Designing a small binder for a Peptidase S24-like protein

The site on this Peptidase S24-like protein from Bacillota poses a mixed chemical problem. Its strands and loops present greasy side chains, aromatic rings, lysines and polar backbone close together. A binder has to cover the oily parts while replacing any hydrogen bonds to water that it takes away.

The target sequence: MGKVQLEELERNGFYMSVPKGVSMKPMIFNKQGIVEIRKLEQRARRYDVVLYVRGEQGVLHRVLHVKDDHYVILGDNCWRLEYVPFDDVKGIATRFYRKGKWYDVDNTGYKIYYHIWADFAFIKIPVFYVRDRSKAVLRRIFKRKRKEAAA

The starting binder, 64 residues long: NYKDIIEEMAKALHKAYGDDDDDDDDDDEEYYKKAQKLAKKFLKKYPGLDPKKIMAFLMDPIVV

The predicted pose of the binder on its target:
């Protein structure tokens, strides 16, 4: 997470930025749209999308569970769970601009979407694990064949 | 208004960059080159905008 992001959250209580990456597809697409993030003022809840610190990087993913001293977090397009201490979560998504339309996090269609995604995570995790493992294997094969052809 | 200008900037960035597949591993340098070019364009088009806010919006994307 950049120092500017933290300063804007602390000073203004909110921050808007372009998303970069694919981990929150199909809610948010790479380098498309806008996400509005506000300073986290109280314990985040299941289904909330939160901005948290991962090393020196800020990451925006969904809370799957709230435990006694940490969140269990899972990206919408991911299978890998993360266990994030409460103090590492700095912000919460409140609105997003997606395909020409603004959505509040209270939008009914969005609520249906994230209930399905989070409530059926036990199915999503193994399916996305196999998907991503298969992609990784195919990428390694194609990189070898491209190097052999170029040589 | 600022919200409408931010929407215009996001659309311009998407048009200039396009949809990438997951296997197109563009480096961050290409993103920042395009973002910097767009920031200069929008500051010239809308001279009342705060340069710090425009640079933060375009040059410090949220990782997802």
């Amino acid at each position: 997470m950049g120092k500017v992001q933290l300063e804007e959250l602390e000073r203004n209580g909110f921050y808007m930025s372009v998303p970069k990456g694919v981990s929150m597809k199909p809610m948010i697409f790479n380098k498309q749209g806008i996400v509005e993030i506000r300073k986290l003022e109280q314990r985040a809840r299941r289904y909330d999308v939160v901005l948290y610190v991962r090393g020196e990087q800020g990451v925006l993913h969904r809370v799957l569970h709230v435990k006694d001293d940490h969140y269990v977090i899972l990206g919408d397009n991911c299978w890998r769970l993360e266990y994030v201490p409460f103090d590492d979560v700095k912000g919460i998504a409140t609105r997003f601009y997606r395909k020409g339309k603004w959505y509040d996090v209270d939008n009914t269609g969005y609520k249906i979407y994230y209930h399905i995604w989070a409530d059926f995570a036990f199915i999503k995790i193994p399916v996305f694990y196999v998907r991503d493992r298969s992609k990784a294997v195919l990428r390694r094969i194609f990189k070898r064949k491209r190097k052999e052809a170029a040589a | 208004n600022y919200k409408d200008i931010i929407e215009e900037m996001a659309k311009a960035l998407h048009k200039a960059y396009g949809d990438d597949d997951d296997d197109d591993d563009d480096d961050d340098e290409e993103y920042y080159k395009k973002a910097q070019k767009l920031a200069k364009k929008f500051l010239k088009k809308y001279p009342g905008l705060d340069p710090k806010k425009i640079m933060a919006f375009l040059m410090d994307p949220i990782v997802v």

All structures and binding changes here are computed, not measured. Each candidate mutates the reference, meaning the best binder so far, and is compared with it.

Problem: If the starting binder acquires Asp60Ser and Ile62Val, which way would binding move?

Solution: Upward, most likely. Both sit in the binder's C-terminal tail. Ser60 keeps the backbone hydrogen bonds to target Gln5, Tyr15 and Ser17, and now packs on target Val4. Val62 trades the target's Tyr15 and Ile37 for its Pro19 and Leu51. Smaller side chains may seat the tail better, though neither mutation can be credited alone. Both carry forward into the new reference.

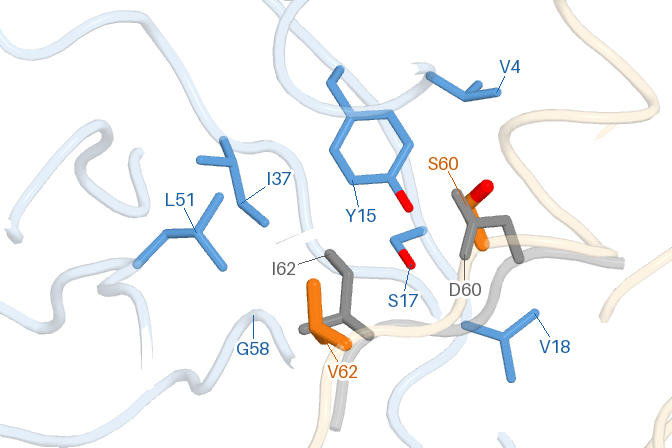
Asp60Ser and Ile62Val near target Val4, Tyr15, Ser17 and Leu51, with old side chains gray, new ones orange and target residues blue. Throughout, dashed lines are the polar contacts of just the one model drawn; the text goes by what most predictions agree on, which may be fewer bonds.

Problem: What do Val62His and Val63Leu mean for target engagement?

Solution: Probably weaker engagement. The valines pair backbone to backbone with target Val18, Lys20, Gly58 and Leu60, much like a strand joining a sheet. In the candidate the pose shifts: His62 bonds only to target Gly58, and Leu63 just grazes target Lys20 and Ser23. Valine favors an extended backbone, which may be what this stretch needs.

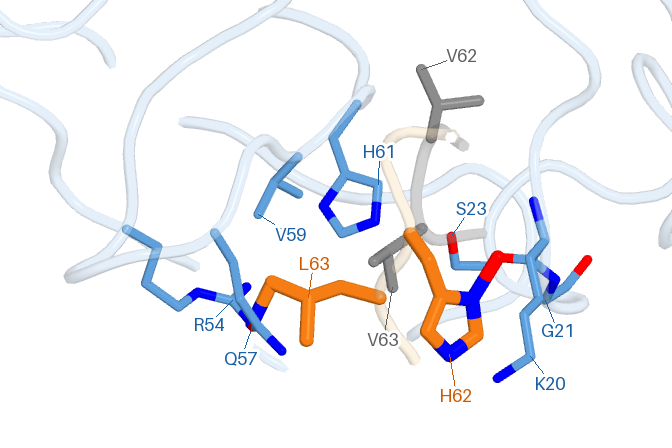
Val62His and Val63Leu near target Lys20, Ser23, Gln57 and Val59, with the old binder overlaid on the new pose.

Problem: Would Val64Asn compromise the binder's hold?

Solution: Yes, it likely would. The terminal Val64 rests against target Pro19, Gly21, Met24 and Leu60, and its backbone bonds to target Lys20, Val22 and Ser23. Asn64 only packs against that serine, and contacts farther up the tail also go. A polar amide seems a poor substitute for a greasy anchor.

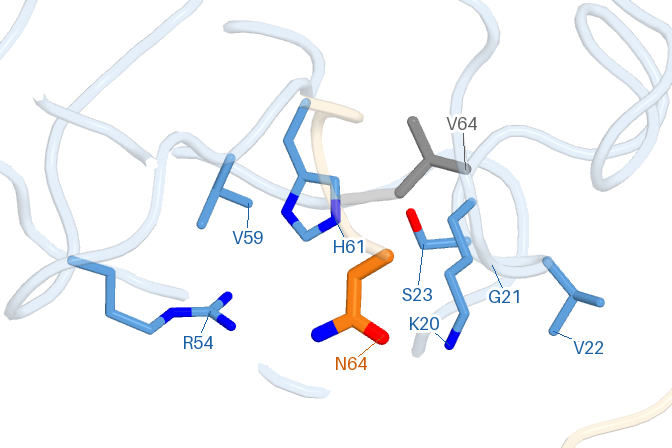
Val64Asn beside target Lys20, Gly21, Val22 and Ser23.

Problem: What happens to binding with Ala10Leu and Asp50Phe?

Solution: It likely falls steeply. In the reference, Ala10 in the first helix packs on target Ile34, and the loop residue Asp50 forms a salt bridge with target Arg11. The candidate cannot be placed on the target with confidence. Crowding by the leucine, loss of the charge pair, or both could be responsible.

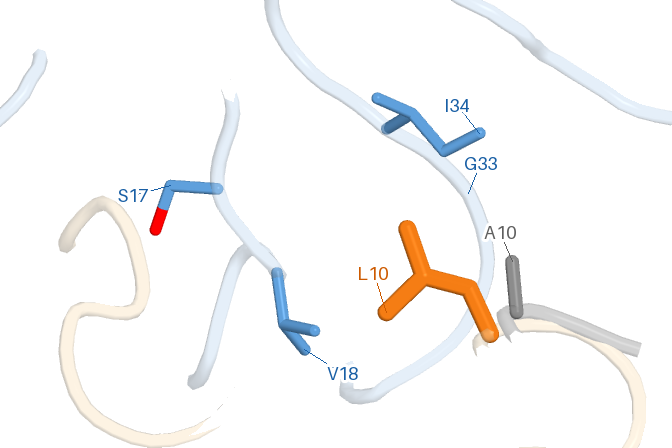
Ala10Leu near target Val18, Gly33 and Ile34, with the candidate overlaid on the earlier pose.

Problem: How do Glu7Phe and Asp19Glu affect the thermodynamic favorability of binding?

Solution: It is predicted to go down. Glu7, in the first helix, packs on target Tyr97 and Trp102 and hydrogen bonds to the latter. Phe7 cannot make that bond and touches only the tyrosine. In the acidic loop, Asp19 merely brushes target Gln32 and Glu19 finds no lasting partner. Position 7 is the likelier cause, though it is not isolated.

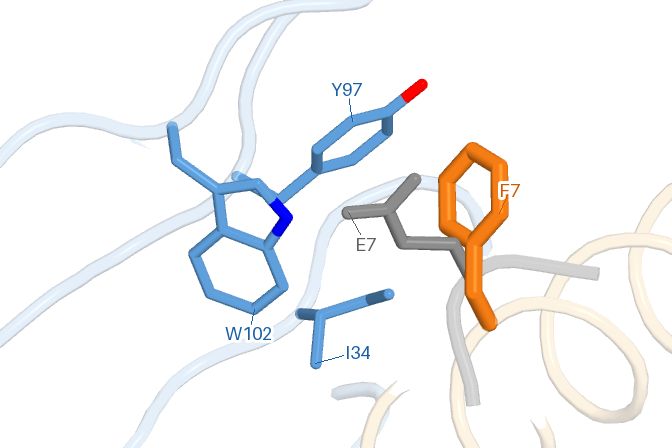
Glu7Phe beside target Ile34, Tyr97 and Trp102.

Problem: What do Asp21Pro and Asp50Thr do to binding?

Solution: They are predicted to impair it severely, leaving no reliable pose. In the reference, the loop residue Asp21 makes a salt bridge and a backbone hydrogen bond with target Lys25. Proline removes the charge and restricts the backbone, while threonine cannot replace Asp50's charge pairing with target Arg11. Either change could account for the result.

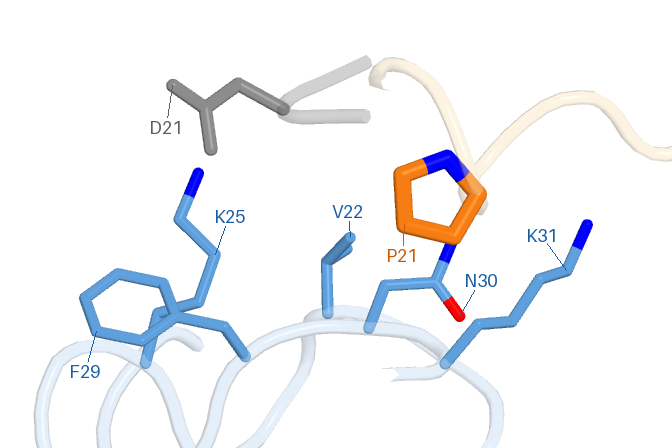
Asp21Pro near target Lys25, Phe29 and Asn30, with the candidate overlaid on the earlier pose.

Problem: If the reference acquires Asp28Glu, which way would binding move?

Solution: Downward, most likely. Either acid, sitting in the second helix, forms a salt bridge with target Lys20. Elsewhere, binder Val63 loses its packing on target Val59. The longer side chain may be costlier to hold still, but the contacts do not clearly explain the drop.

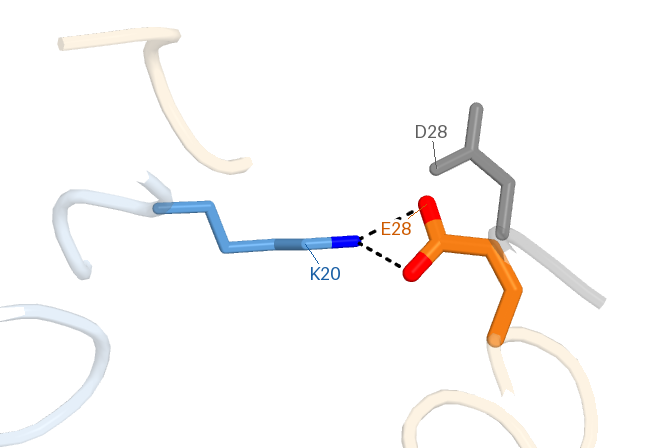
Asp28Glu beside target Lys20.

Problem: What do Asp20Met and Ser60Leu mean for target engagement?

Solution: Probably far weaker engagement. The loop residue Asp20 hydrogen bonds to target Asn30, and Ser60 lies against target Val4 with its backbone bonded to target Gln5, Tyr15 and Ser17. The candidate has no dependable pose. Leucine may crowd the tail, although losing the aspartate could matter too.

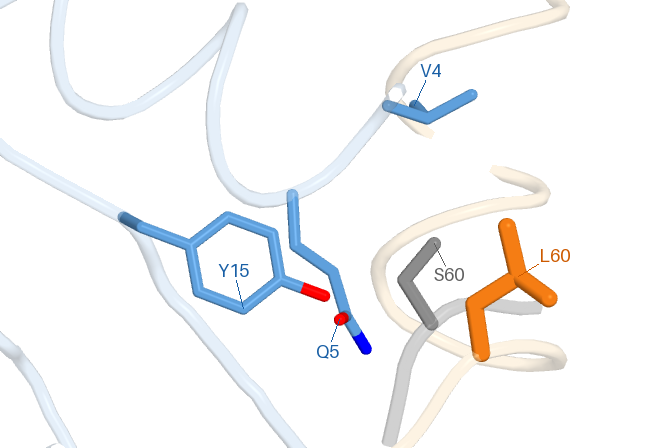
Ser60Leu near target Val4, Gln5 and Tyr15.

Problem: Would Phe57Ile compromise the binder's hold?

Solution: Unlikely; the hold would probably tighten. Phe57, in the third helix, packs on target Met16, Ser17, Val18 and Ile34. Ile57 still packs on the methionine and isoleucine and keeps the backbone bond to target Val18. The first helix trades some contacts, with binder Ile6, Met9 and Ala10 newly reaching target Trp102, Ile34 and Tyr97, respectively. The smaller side chain may let that helix settle better. This candidate becomes the reference.

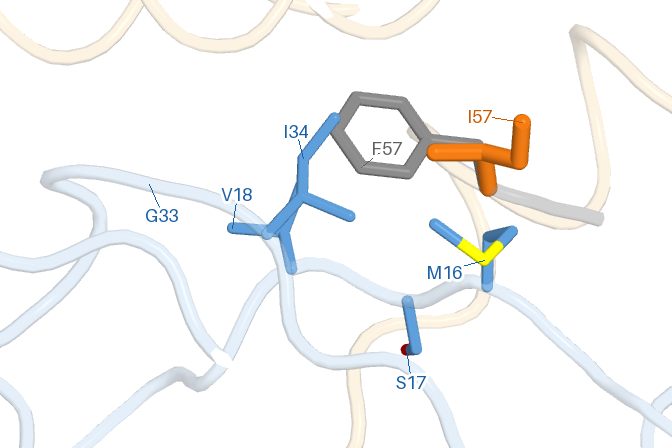
Phe57Ile against target Met16, Ser17, Val18 and Ile34.

Problem: What happens to binding with Ala10Val and Asp23Gln?

Solution: It likely goes down. Ala10 touches target Ile34 and Tyr97, whereas Val10 keeps only the isoleucine, and binder Ile6 and Met9 lose their newly gained contacts. A branched side chain may prop the helix away. Gln23 also gives up the loop's salt bridge from Asp23 to target Lys25, so the cause is uncertain.

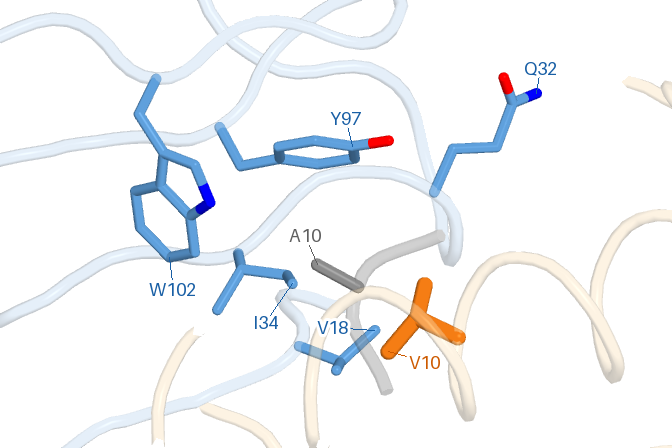
Ala10Val near target Ile34, Tyr97 and Trp102.

Problem: How do Glu7Asp and His14Tyr affect the favorability of binding?

Solution: It is predicted to go up. Asp7 preserves the hydrogen bond to target Trp102 with a shorter side chain. Two helical turns along, Tyr14 keeps the histidine's contacts with target Tyr97 and Lys99 and extends to target Gly100. Binder Ala10 now also meets target Trp102. The fit appears snugger, though the mutations' shares are unknown. Both enter the reference.

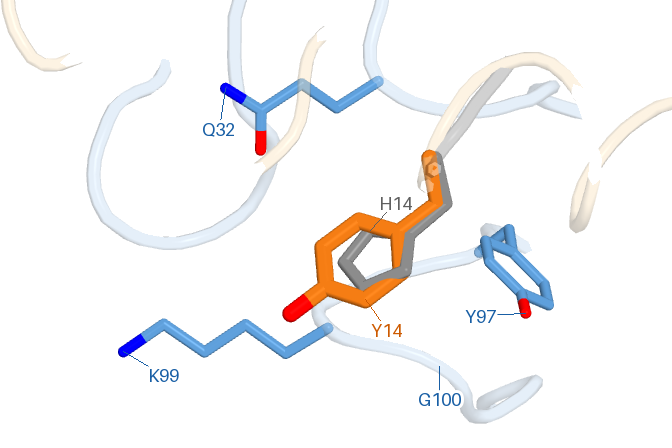
His14Tyr beside target Tyr97, Lys99 and Gly100.

Problem: What does Tyr17Phe do to binding?

Solution: It leaves predicted binding about unchanged. At the end of the first helix, either residue packs on target Lys31 and makes a backbone hydrogen bond with target Gln32. The hydroxyl appears dispensable, even though binder Val64 loses some backbone bonding in this candidate. The reference keeps tyrosine.

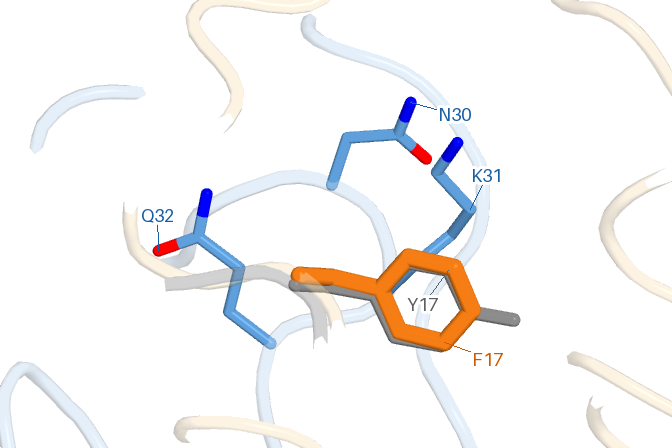
Tyr17Phe near target Asn30, Lys31 and Gln32.

Problem: If the reference acquires Ser60Ala, which way would binding move?

Solution: Probably nowhere. Ala60 retains the backbone hydrogen bonds to target Gln5 and Ser17 and packs on that glutamine, while binder Pro61 loses its bond to it. This position seems to work through its backbone, with either small side chain fitting. Serine stays.

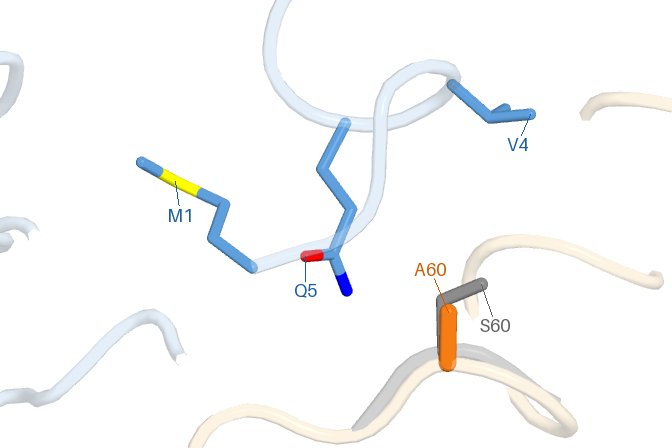
Ser60Ala near target Met1, Val4 and Gln5.

Problem: What do Asp24Tyr and Tyr31Phe mean for target engagement?

Solution: Probably little change. In the loop, Asp24 hardly reaches target Val22, and Tyr24 makes no consistent contact. In the second helix, Phe31 covers target Val18, Lys20 and Lys31 just as tyrosine does, suggesting that the ring does the work. Neither mutation is kept.

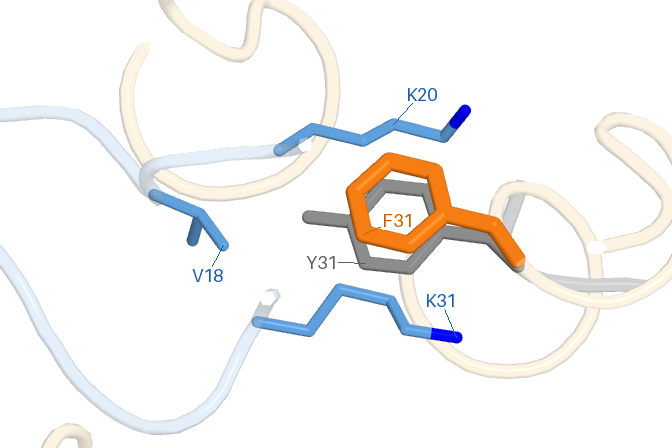
Tyr31Phe against target Val18, Lys20 and Lys31.

Problem: Would Ala10Tyr compromise the binder's hold?

Solution: Yes, likely by a large margin. Ala10 nestles among target Ile34, Tyr97 and Trp102, and with tyrosine no convincing pose emerges. This mutation is made alone, so the effect belongs to position 10. Limited room there would also fit the leucine and valine candidates.

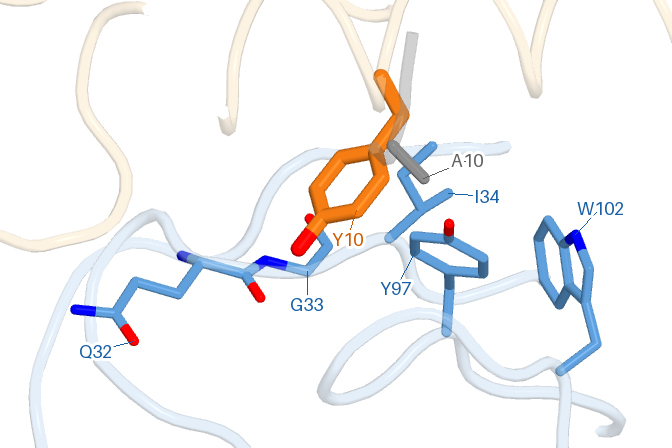
Ala10Tyr near target Ile34, Tyr97 and Trp102.

Problem: What happens to binding with Tyr14Phe and Lys53Gln?

Solution: It likely stays put. Phe14 lies on target Tyr97, Lys99 and Gly100 as tyrosine does, so this hydroxyl also looks optional. Position 53, in the third helix, only skims target Asn12 with either side chain. The reference is unchanged.

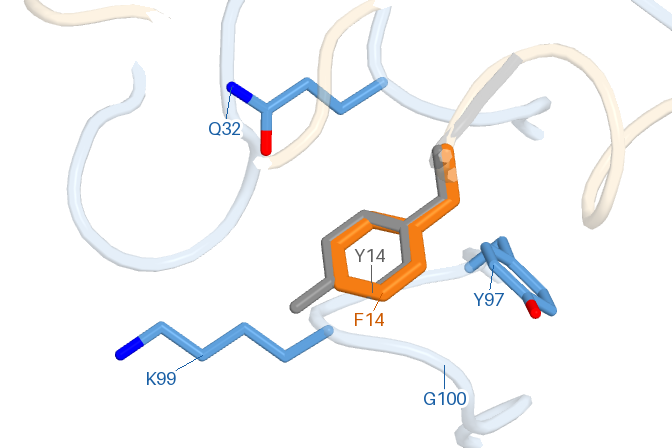
Tyr14Phe beside target Tyr97, Lys99 and Gly100.

Problem: How does Asp23Asn affect the favorability of binding?

Solution: It is predicted to be about the same. Asp23 makes a backbone hydrogen bond with target Asn30, while Asn23 only brushes target Val22, and binder Asp21 gains contact with target Phe29. The loop's partners vary between candidates, suggesting a loose attachment here. Aspartate stays.

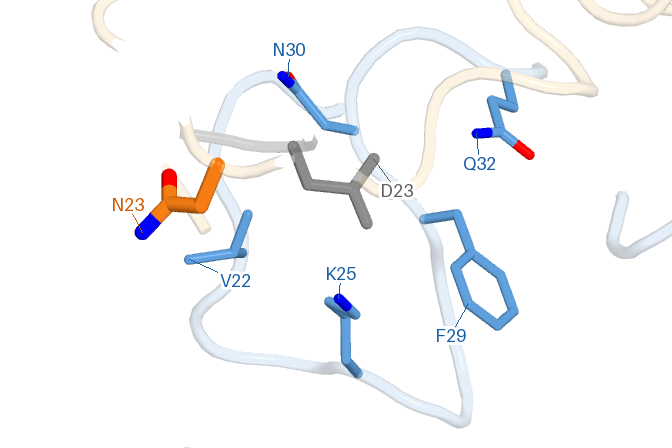
Asp23Asn near target Val22, Phe29 and Asn30.

The best design overall carries Glu7Asp, His14Tyr, Phe57Ile, Asp60Ser and Ile62Val. It is predicted to bind far better than the start, with a confidently modelled interface.

Its sequence: NYKDIIDEMAKALYKAYGDDDDDDDDDDEEYYKKAQKLAKKFLKKYPGLDPKKIMAILMSPVVV

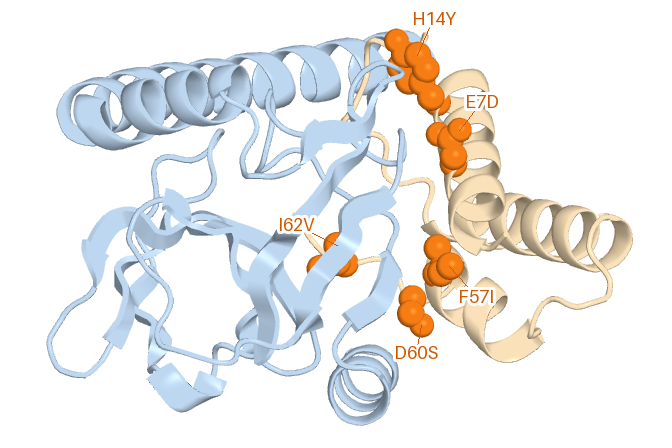
The final complex, with the target pale blue, the binder pale orange and side chains that differ from the start as orange spheres.

For this target, the predictions favor an extended binder tail with valines at 62, 63 and 64, pairing with the target's backbone around Val18 to Ser23 and Gly58 to Leu60. Binder position 60 suits serine or alanine, and at 57 isoleucine does better than phenylalanine against target Met16 and Ile34.

In the binder's first helix, they favor alanine at 10, facing target Ile34, Tyr97 and Trp102, and an acid at 7 to hydrogen bond with that tryptophan. Binder positions 14, 17 and 31 suit aromatic rings, with hydroxyls apparently optional, and 28 prefers aspartate to glutamate opposite target Lys20.

The clearest things to avoid are bulk at binder position 10 and a polar residue such as asparagine at 64. Leucine at 60 and replacing the binder's Asp20, Asp21 or Asp50 also look risky, though each appears only alongside another mutation.